Researcher: The target is a bacterial isochorismatase-like domain-containing protein.

Target sequence: MSDAPIPTVDSSRAALLVMDMQPSVLTDVPDSDAVLAKIARAIAVARDAGVQVGFVRVGFDDADYARIPATNKAFGPLADMVGTLHADSPETAIHQQLAPRPEDIVVRKTRVGAFSTTDLDRRLRDRSIDTVILSGVHTSGVVLSTVRDAADRDYAVLVLEDGVADPDPQLHSLLTGSVFAGQAYVIPTHGLARVLTPGYPERPTRGTGPQRRRGR

Starting minibinder: GLSPAERKLAQARRAYRKALEYFQRVVRAIEESGDPGSPQNRNDHRWALFLLKSAAQVLERLEAEDRARR

Predicted complex (target, then binder):
Amino acid sequence: MSDAPIPTVDSSRAALLVMDMQPSVLTDVPDSDAVLAKIARAIAVARDAGVQVGFVRVGFDDADYARIPATNKAFGPLADMVGTLHADSPETAIHQQLAPRPEDIVVRKTRVGAFSTTDLDRRLRDRSIDTVILSGVHTSGVVLSTVRDAADRDYAVLVLEDGVADPDPQLHSLLTGSVFAGQAYVIPTHGLARVLTPGYPERPTRGTGPQRRRGR
Amino acid sequence: GLSPAERKLAQARRAYRKALEYFQRVVRAIEESGDPGSPQNRNDHRWALFLLKSAAQVLERLEAEDRARR
């Protein structure tokens, strides 16, 4: 083990959350193809290890706009701008390069964080998930809010340092380099497979060491 | 008259033009303010620019769709 502990994550109790990877949200992310590639790789690693993949998307249906109170500074203006970030728009769909599957969790939110306006907590708990691996955009938006909220809900939290991005590179570096470490483990995407305890499919074996073959 | 699909497209185009014009005004007002670099104005500017770019992306597609139908 190196001088800094690397967390060990039980793949059967973990979810990779891919947040707000939508054409509309990516418009202001520099080099968005790079973060897309990192997240596509993280999804592949997660699927190979039996980690639940979950997608979080922002999008408003017609009734949602009417529910935005004027007291909400950031979202209040959308109450009068019906159509902005509309849930049915292809620009608010999950980016198609990320290839969502029917077994993936998909939640739609109408505020910043992944939990506060969705049933994500219930869906994770129903699957006995206690660990979330966070990715997506923006680092200072959904990622920041979700780190705080997930930690306060007693999840173990990991953040993929290069699987999150922000239009402000100094803010991104401050959050990933200093702030998130207080409540999360910040790791590079290429380190993800190393921290996962692989899910085991049942193997036909002849009684050789159980910890090598089955059910772990 | 216009088909239901053509009416929906026209309505969506009008809605996104309204949003684009609104966020353009917000961005311009912040940039012309006496203190555009304040923490308040920097954050409001970032958010407004995000919404402006998002609306512009959708409107560009809707305008292309309208041209293709004509």

Modeller: All structures and binding effects here are computed, not measured.

Researcher: What happens with binder swaps A to M at position 19, K to Y at 53 and R to I at 61?

Modeller: Predicted binding is greatly reduced. R61 lies against target P90 and forms a salt bridge with E91; isoleucine does neither, which probably contributes. The other two positions keep their contacts.

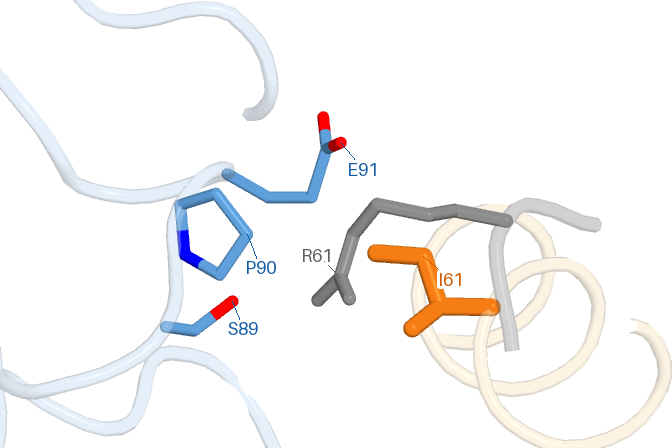
R to I at 61 near target P90 and E91, with the old side chain gray, the new orange and target residues blue. Each close-up shows one of several predicted models, with close polar atoms joined by dashes; only those that persist from model to model count as bonds in the text.

Researcher: From the start again, R to N at 46, W to I at 47 and Q to T at 57?

Modeller: This mutant is expected to reduce affinity sharply. The shorter side chains lose the salt bridge to target D168 and tryptophan's hold on A74 and F75. Position 57 retains only target T27, and the binder shifts.

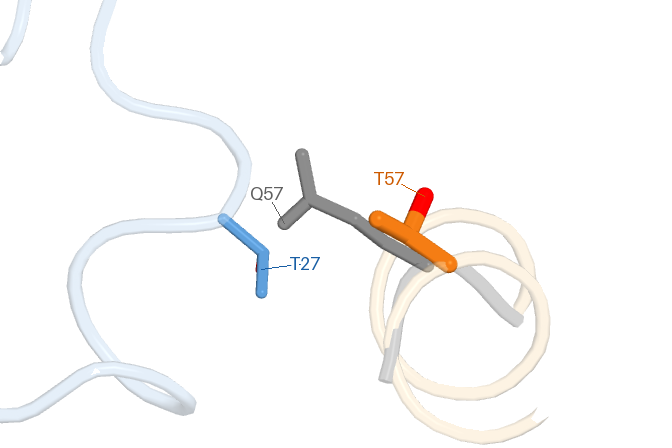
Q to T at 57 beside target T27, with the old binder laid onto the new pose.

Researcher: And A to D at 19, Q to Y at 40 and D to Y at 44?

Modeller: These are predicted to be strongly deleterious, leaving no reliable placement. A charge beside hydrophobic target M81 and removal of the salt bridge to K73 are plausible causes.

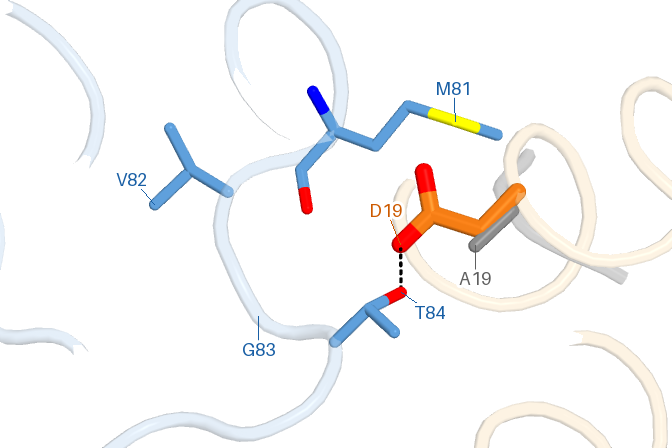
A to D at 19 near target M81 to T84.

Researcher: What about D to E at 44, F to L at 50 and S to T at 54?

Modeller: Predicted binding is much reduced. Glutamate keeps the charge but loses target K73. Leucine contacts target T27 and D28 instead of V25 and H138, while threonine hydrogen-bonds to S24's backbone. Even conservative swaps can rearrange an interface.

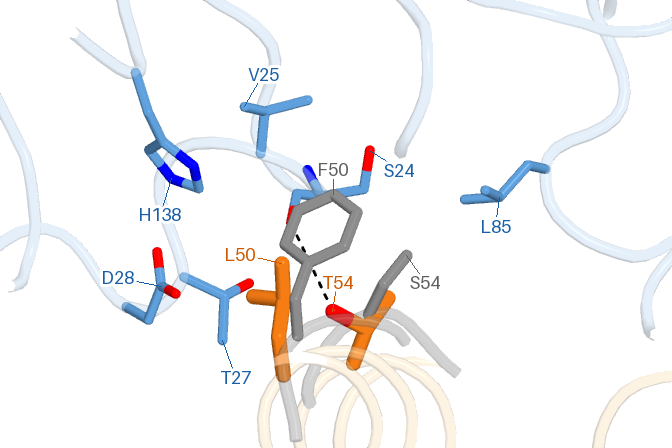
F to L at 50 and S to T at 54 near target S24, V25 and H138.

Researcher: A to G at 19 with F to N at 50?

Modeller: Expected affinity falls steeply, and the binding mode becomes uncertain. Both swaps remove nonpolar surface, against target M81 and V25 respectively, and glycine may also loosen the first helix.

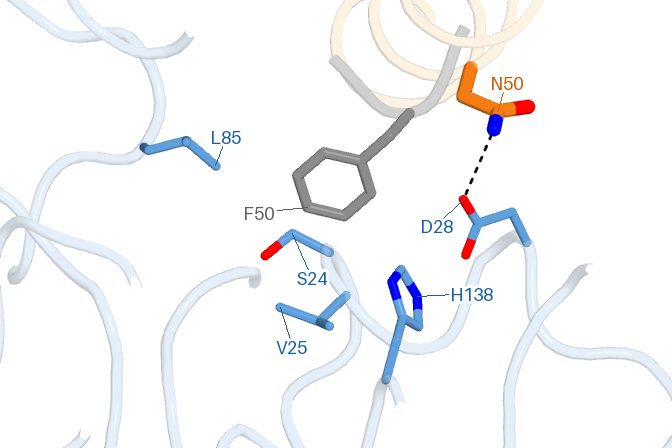
F to N at 50 near target V25, L85 and H138.

Researcher: Y to H at 16, A to Y at 19 and D to E at 44?

Modeller: Predicted binding is essentially unchanged, so the start remains the baseline. Y19 keeps target M81 and adds packing and a backbone hydrogen bond at V82. That may offset the lost bonds to target G83 and K73.

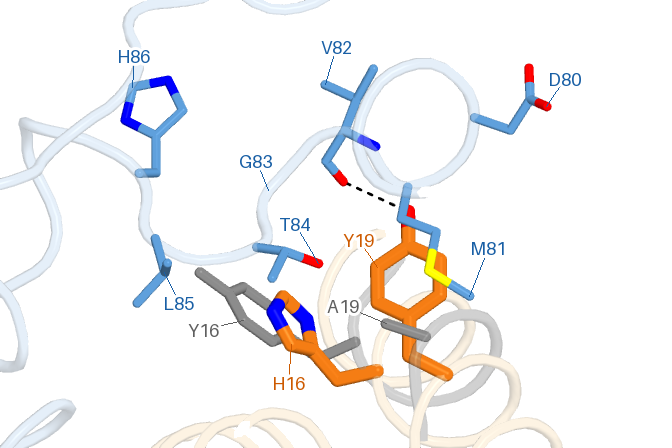
Y to H at 16 and A to Y at 19 along target D80 to H86.

Researcher: Q to R at 11, L to Y at 51 and Q to M at 57?

Modeller: Predicted binding is improved, making this the baseline. Y51 keeps target L78, adds L85 and takes over the hydrogen bond to A74's backbone from binder W47. M57 covers target P23, T27 and E91 without glutamine's hydrogen bond, suggesting packing suffices there. R11 has no stable partner, and no single swap can be credited.

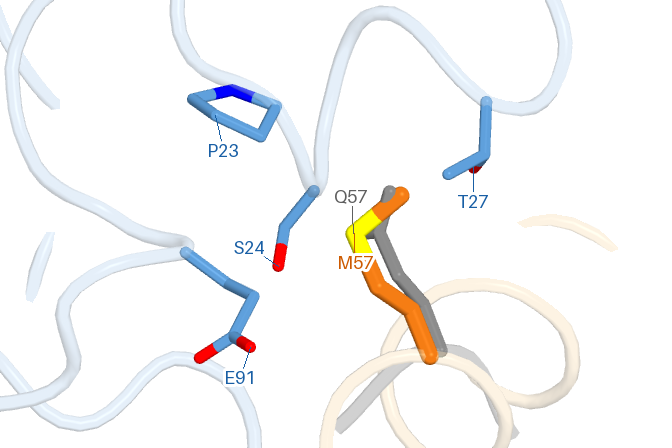
Q to M at 57 among target P23, S24, T27 and E91.

Researcher: On that baseline, A to N at 19, D to G at 44 and S to R at 54?

Modeller: The combination is predicted to be highly deleterious, and no dependable complex emerges. Glycine cannot pair with target K73, and arginine may be too large where serine meets target S24.

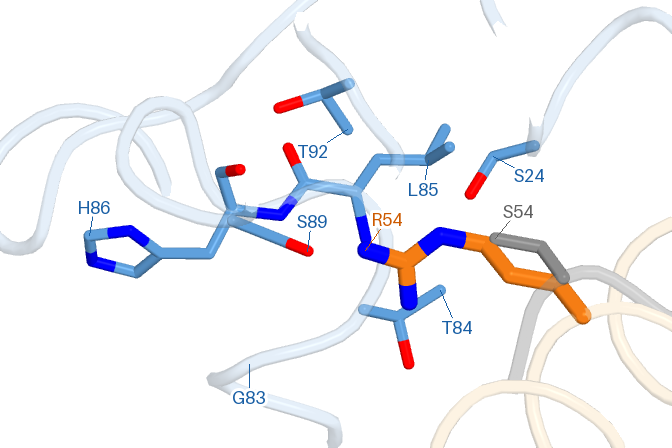
S to R at 54 near target S24 and L85, with the mutant laid onto the baseline's pose.

Researcher: S to F at 54 and V to H at 58?

Modeller: They are expected to reduce affinity markedly. Both rings contact target T84, but the hydrogen bond to S24 and valine's contact with E91 disappear as the binder moves. The added bulk may force that movement.

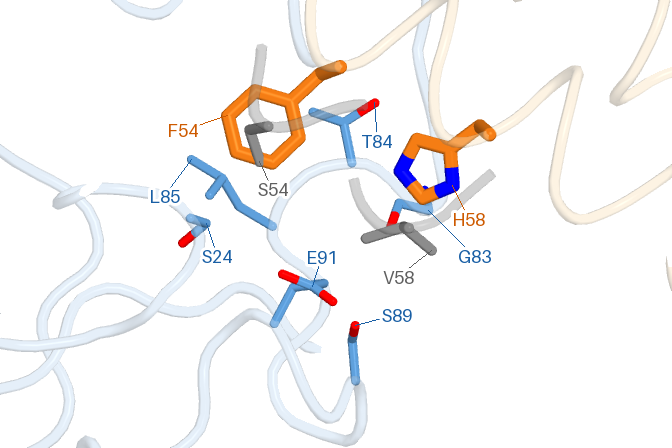
S to F at 54 and V to H at 58 near target S24, T84 and E91.

Researcher: A to W at 19 and N to W at 43?

Modeller: The pair is predicted to be beneficial and is carried forward. W19 spreads across target P77, L78, M81 and T84, hydrogen-bonding to the last, whereas alanine reaches only M81. W43 merely grazes target S140 and L171, though either swap could be responsible.

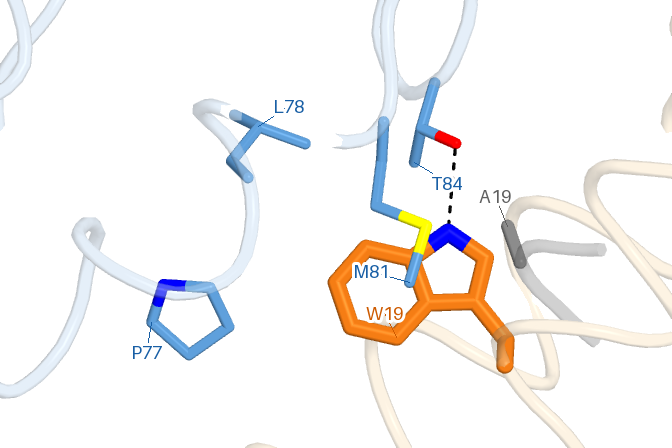
A to W at 19 against target P77, L78, M81 and T84.

Researcher: W back to A at 19, with Q to K at 24 and S to A at 54?

Modeller: This is expected to enhance affinity and becomes the baseline. The swapped residues' contacts hardly explain it: A19 retains only target M81, K24 has no lasting contact, and position 54 touches the target only lightly. Elsewhere, binder R11 gains a salt bridge to target D62 and binder A15 meets M81, so the first helix may sit better.

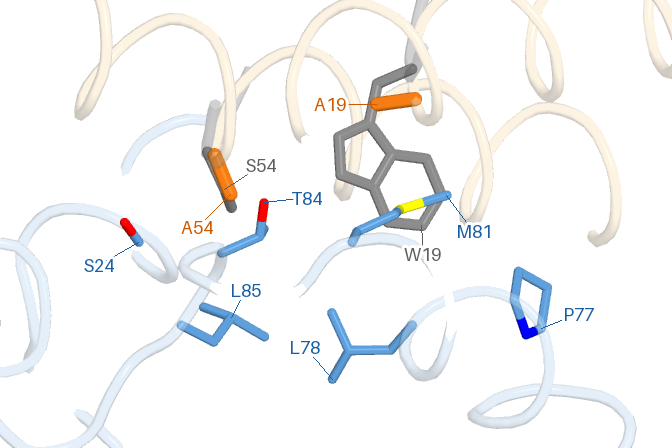
W to A at 19 and S to A at 54 near target S24, M81 and L85.

Researcher: K to M at 18, A to W at 19 and M to Y at 57?

Modeller: Predicted binding is severely reduced, and the binder is displaced. M18 loses target D80, while Y57 gives up target P23 and T27. W19 now lies on target D80 and M81, so its fit seems to depend on the surrounding sequence.

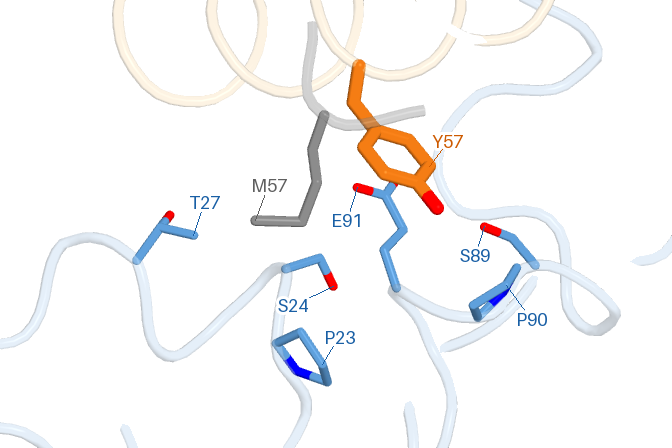
M to Y at 57 near target P23, T27 and E91.

Researcher: W to N at 43, K to R at 53 and M to R at 57?

Modeller: The mutant is predicted to be neutral, and the baseline stands. N43 loses the packing that tryptophan now makes with target S140 and L171. R53 preserves the salt bridge to target D28 and picks up T27, which binder R57 releases.

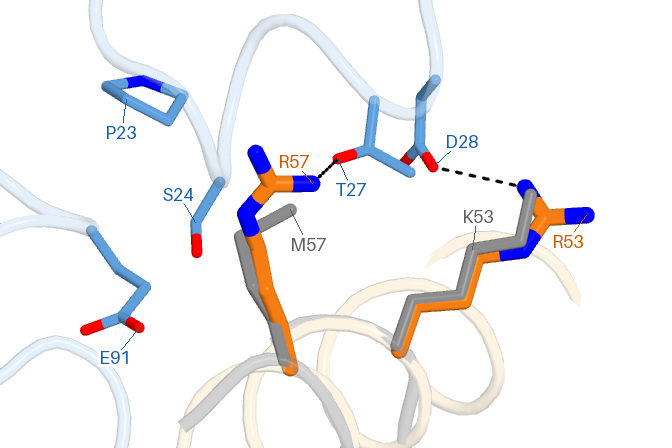
M to R at 57 and K to R at 53 near target T27, D28 and E91.

Researcher: K to Y at 18, W to F at 47 and A to S at 55?

Modeller: Expected affinity is about the same, so these are not kept. Y18 and S55 add hydrogen bonds to target D80 and T84 respectively, perhaps balancing the smaller F47 ring's loss of target F75.

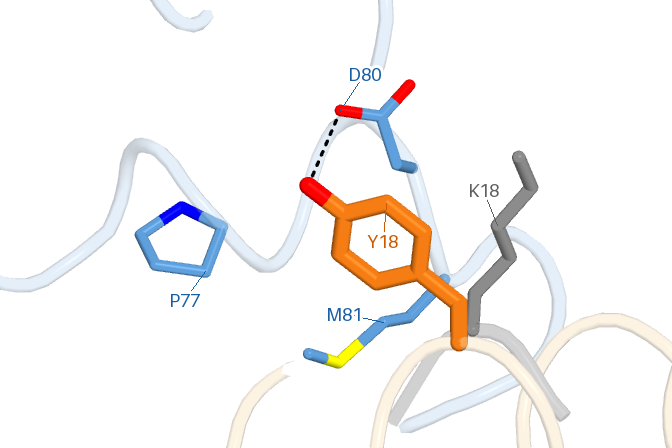
K to Y at 18 near target P77, D80 and M81.

Researcher: R to S at 11, A to S at 15 and R to H at 61?

Modeller: Predicted binding is greatly reduced. Salt bridges to target D62 and E91 vanish, and position 15 loses target M81. Histidine still rests on target P90 and E91, hinting that packing alone cannot replace arginine's charge.

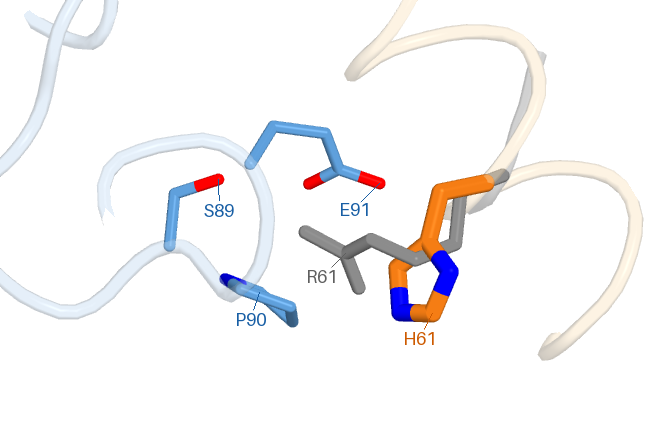
R to H at 61 beside target P90 and E91.

Researcher: Which design is best overall?

Modeller: The one carrying R11, K24, W43, Y51, A54 and M57. Its predicted binding is greatly improved over the start, with a confidently modelled interface.

Final sequence: GLSPAERKLARARRAYRKALEYFKRVVRAIEESGDPGSPQNRWDHRWALFYLKAAAMVLERLEAEDRARR

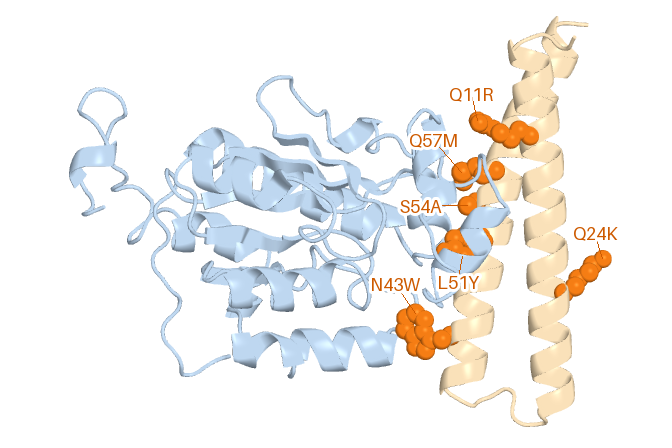
The final complex, target pale blue and binder pale orange, with side chains that differ from the start as orange spheres.

Researcher: What does this target want from a binder?

Modeller: The swaps come in groups, so individual preferences are inferred. The predictions favor complementary charges: binder R11, R46, K53 and R61 against target D62, D166, D28 and E91 respectively, and binder D44 against K73, though that pair can be lost without a net cost.

They also favor aromatics at binder positions 47, 50 and 51, covering target A74, F75, V25, L85 and L78, and a long, flexible side chain at 57 over target P23 and E91. Alanine suits binder positions 15 and 19 beside target M81, although 19 sometimes accepts large rings. Position 54 is best kept small. The predictions argue against bulk there, small polar residues or glycine at 19, and giving up the ring at 50 or the arginine at 61.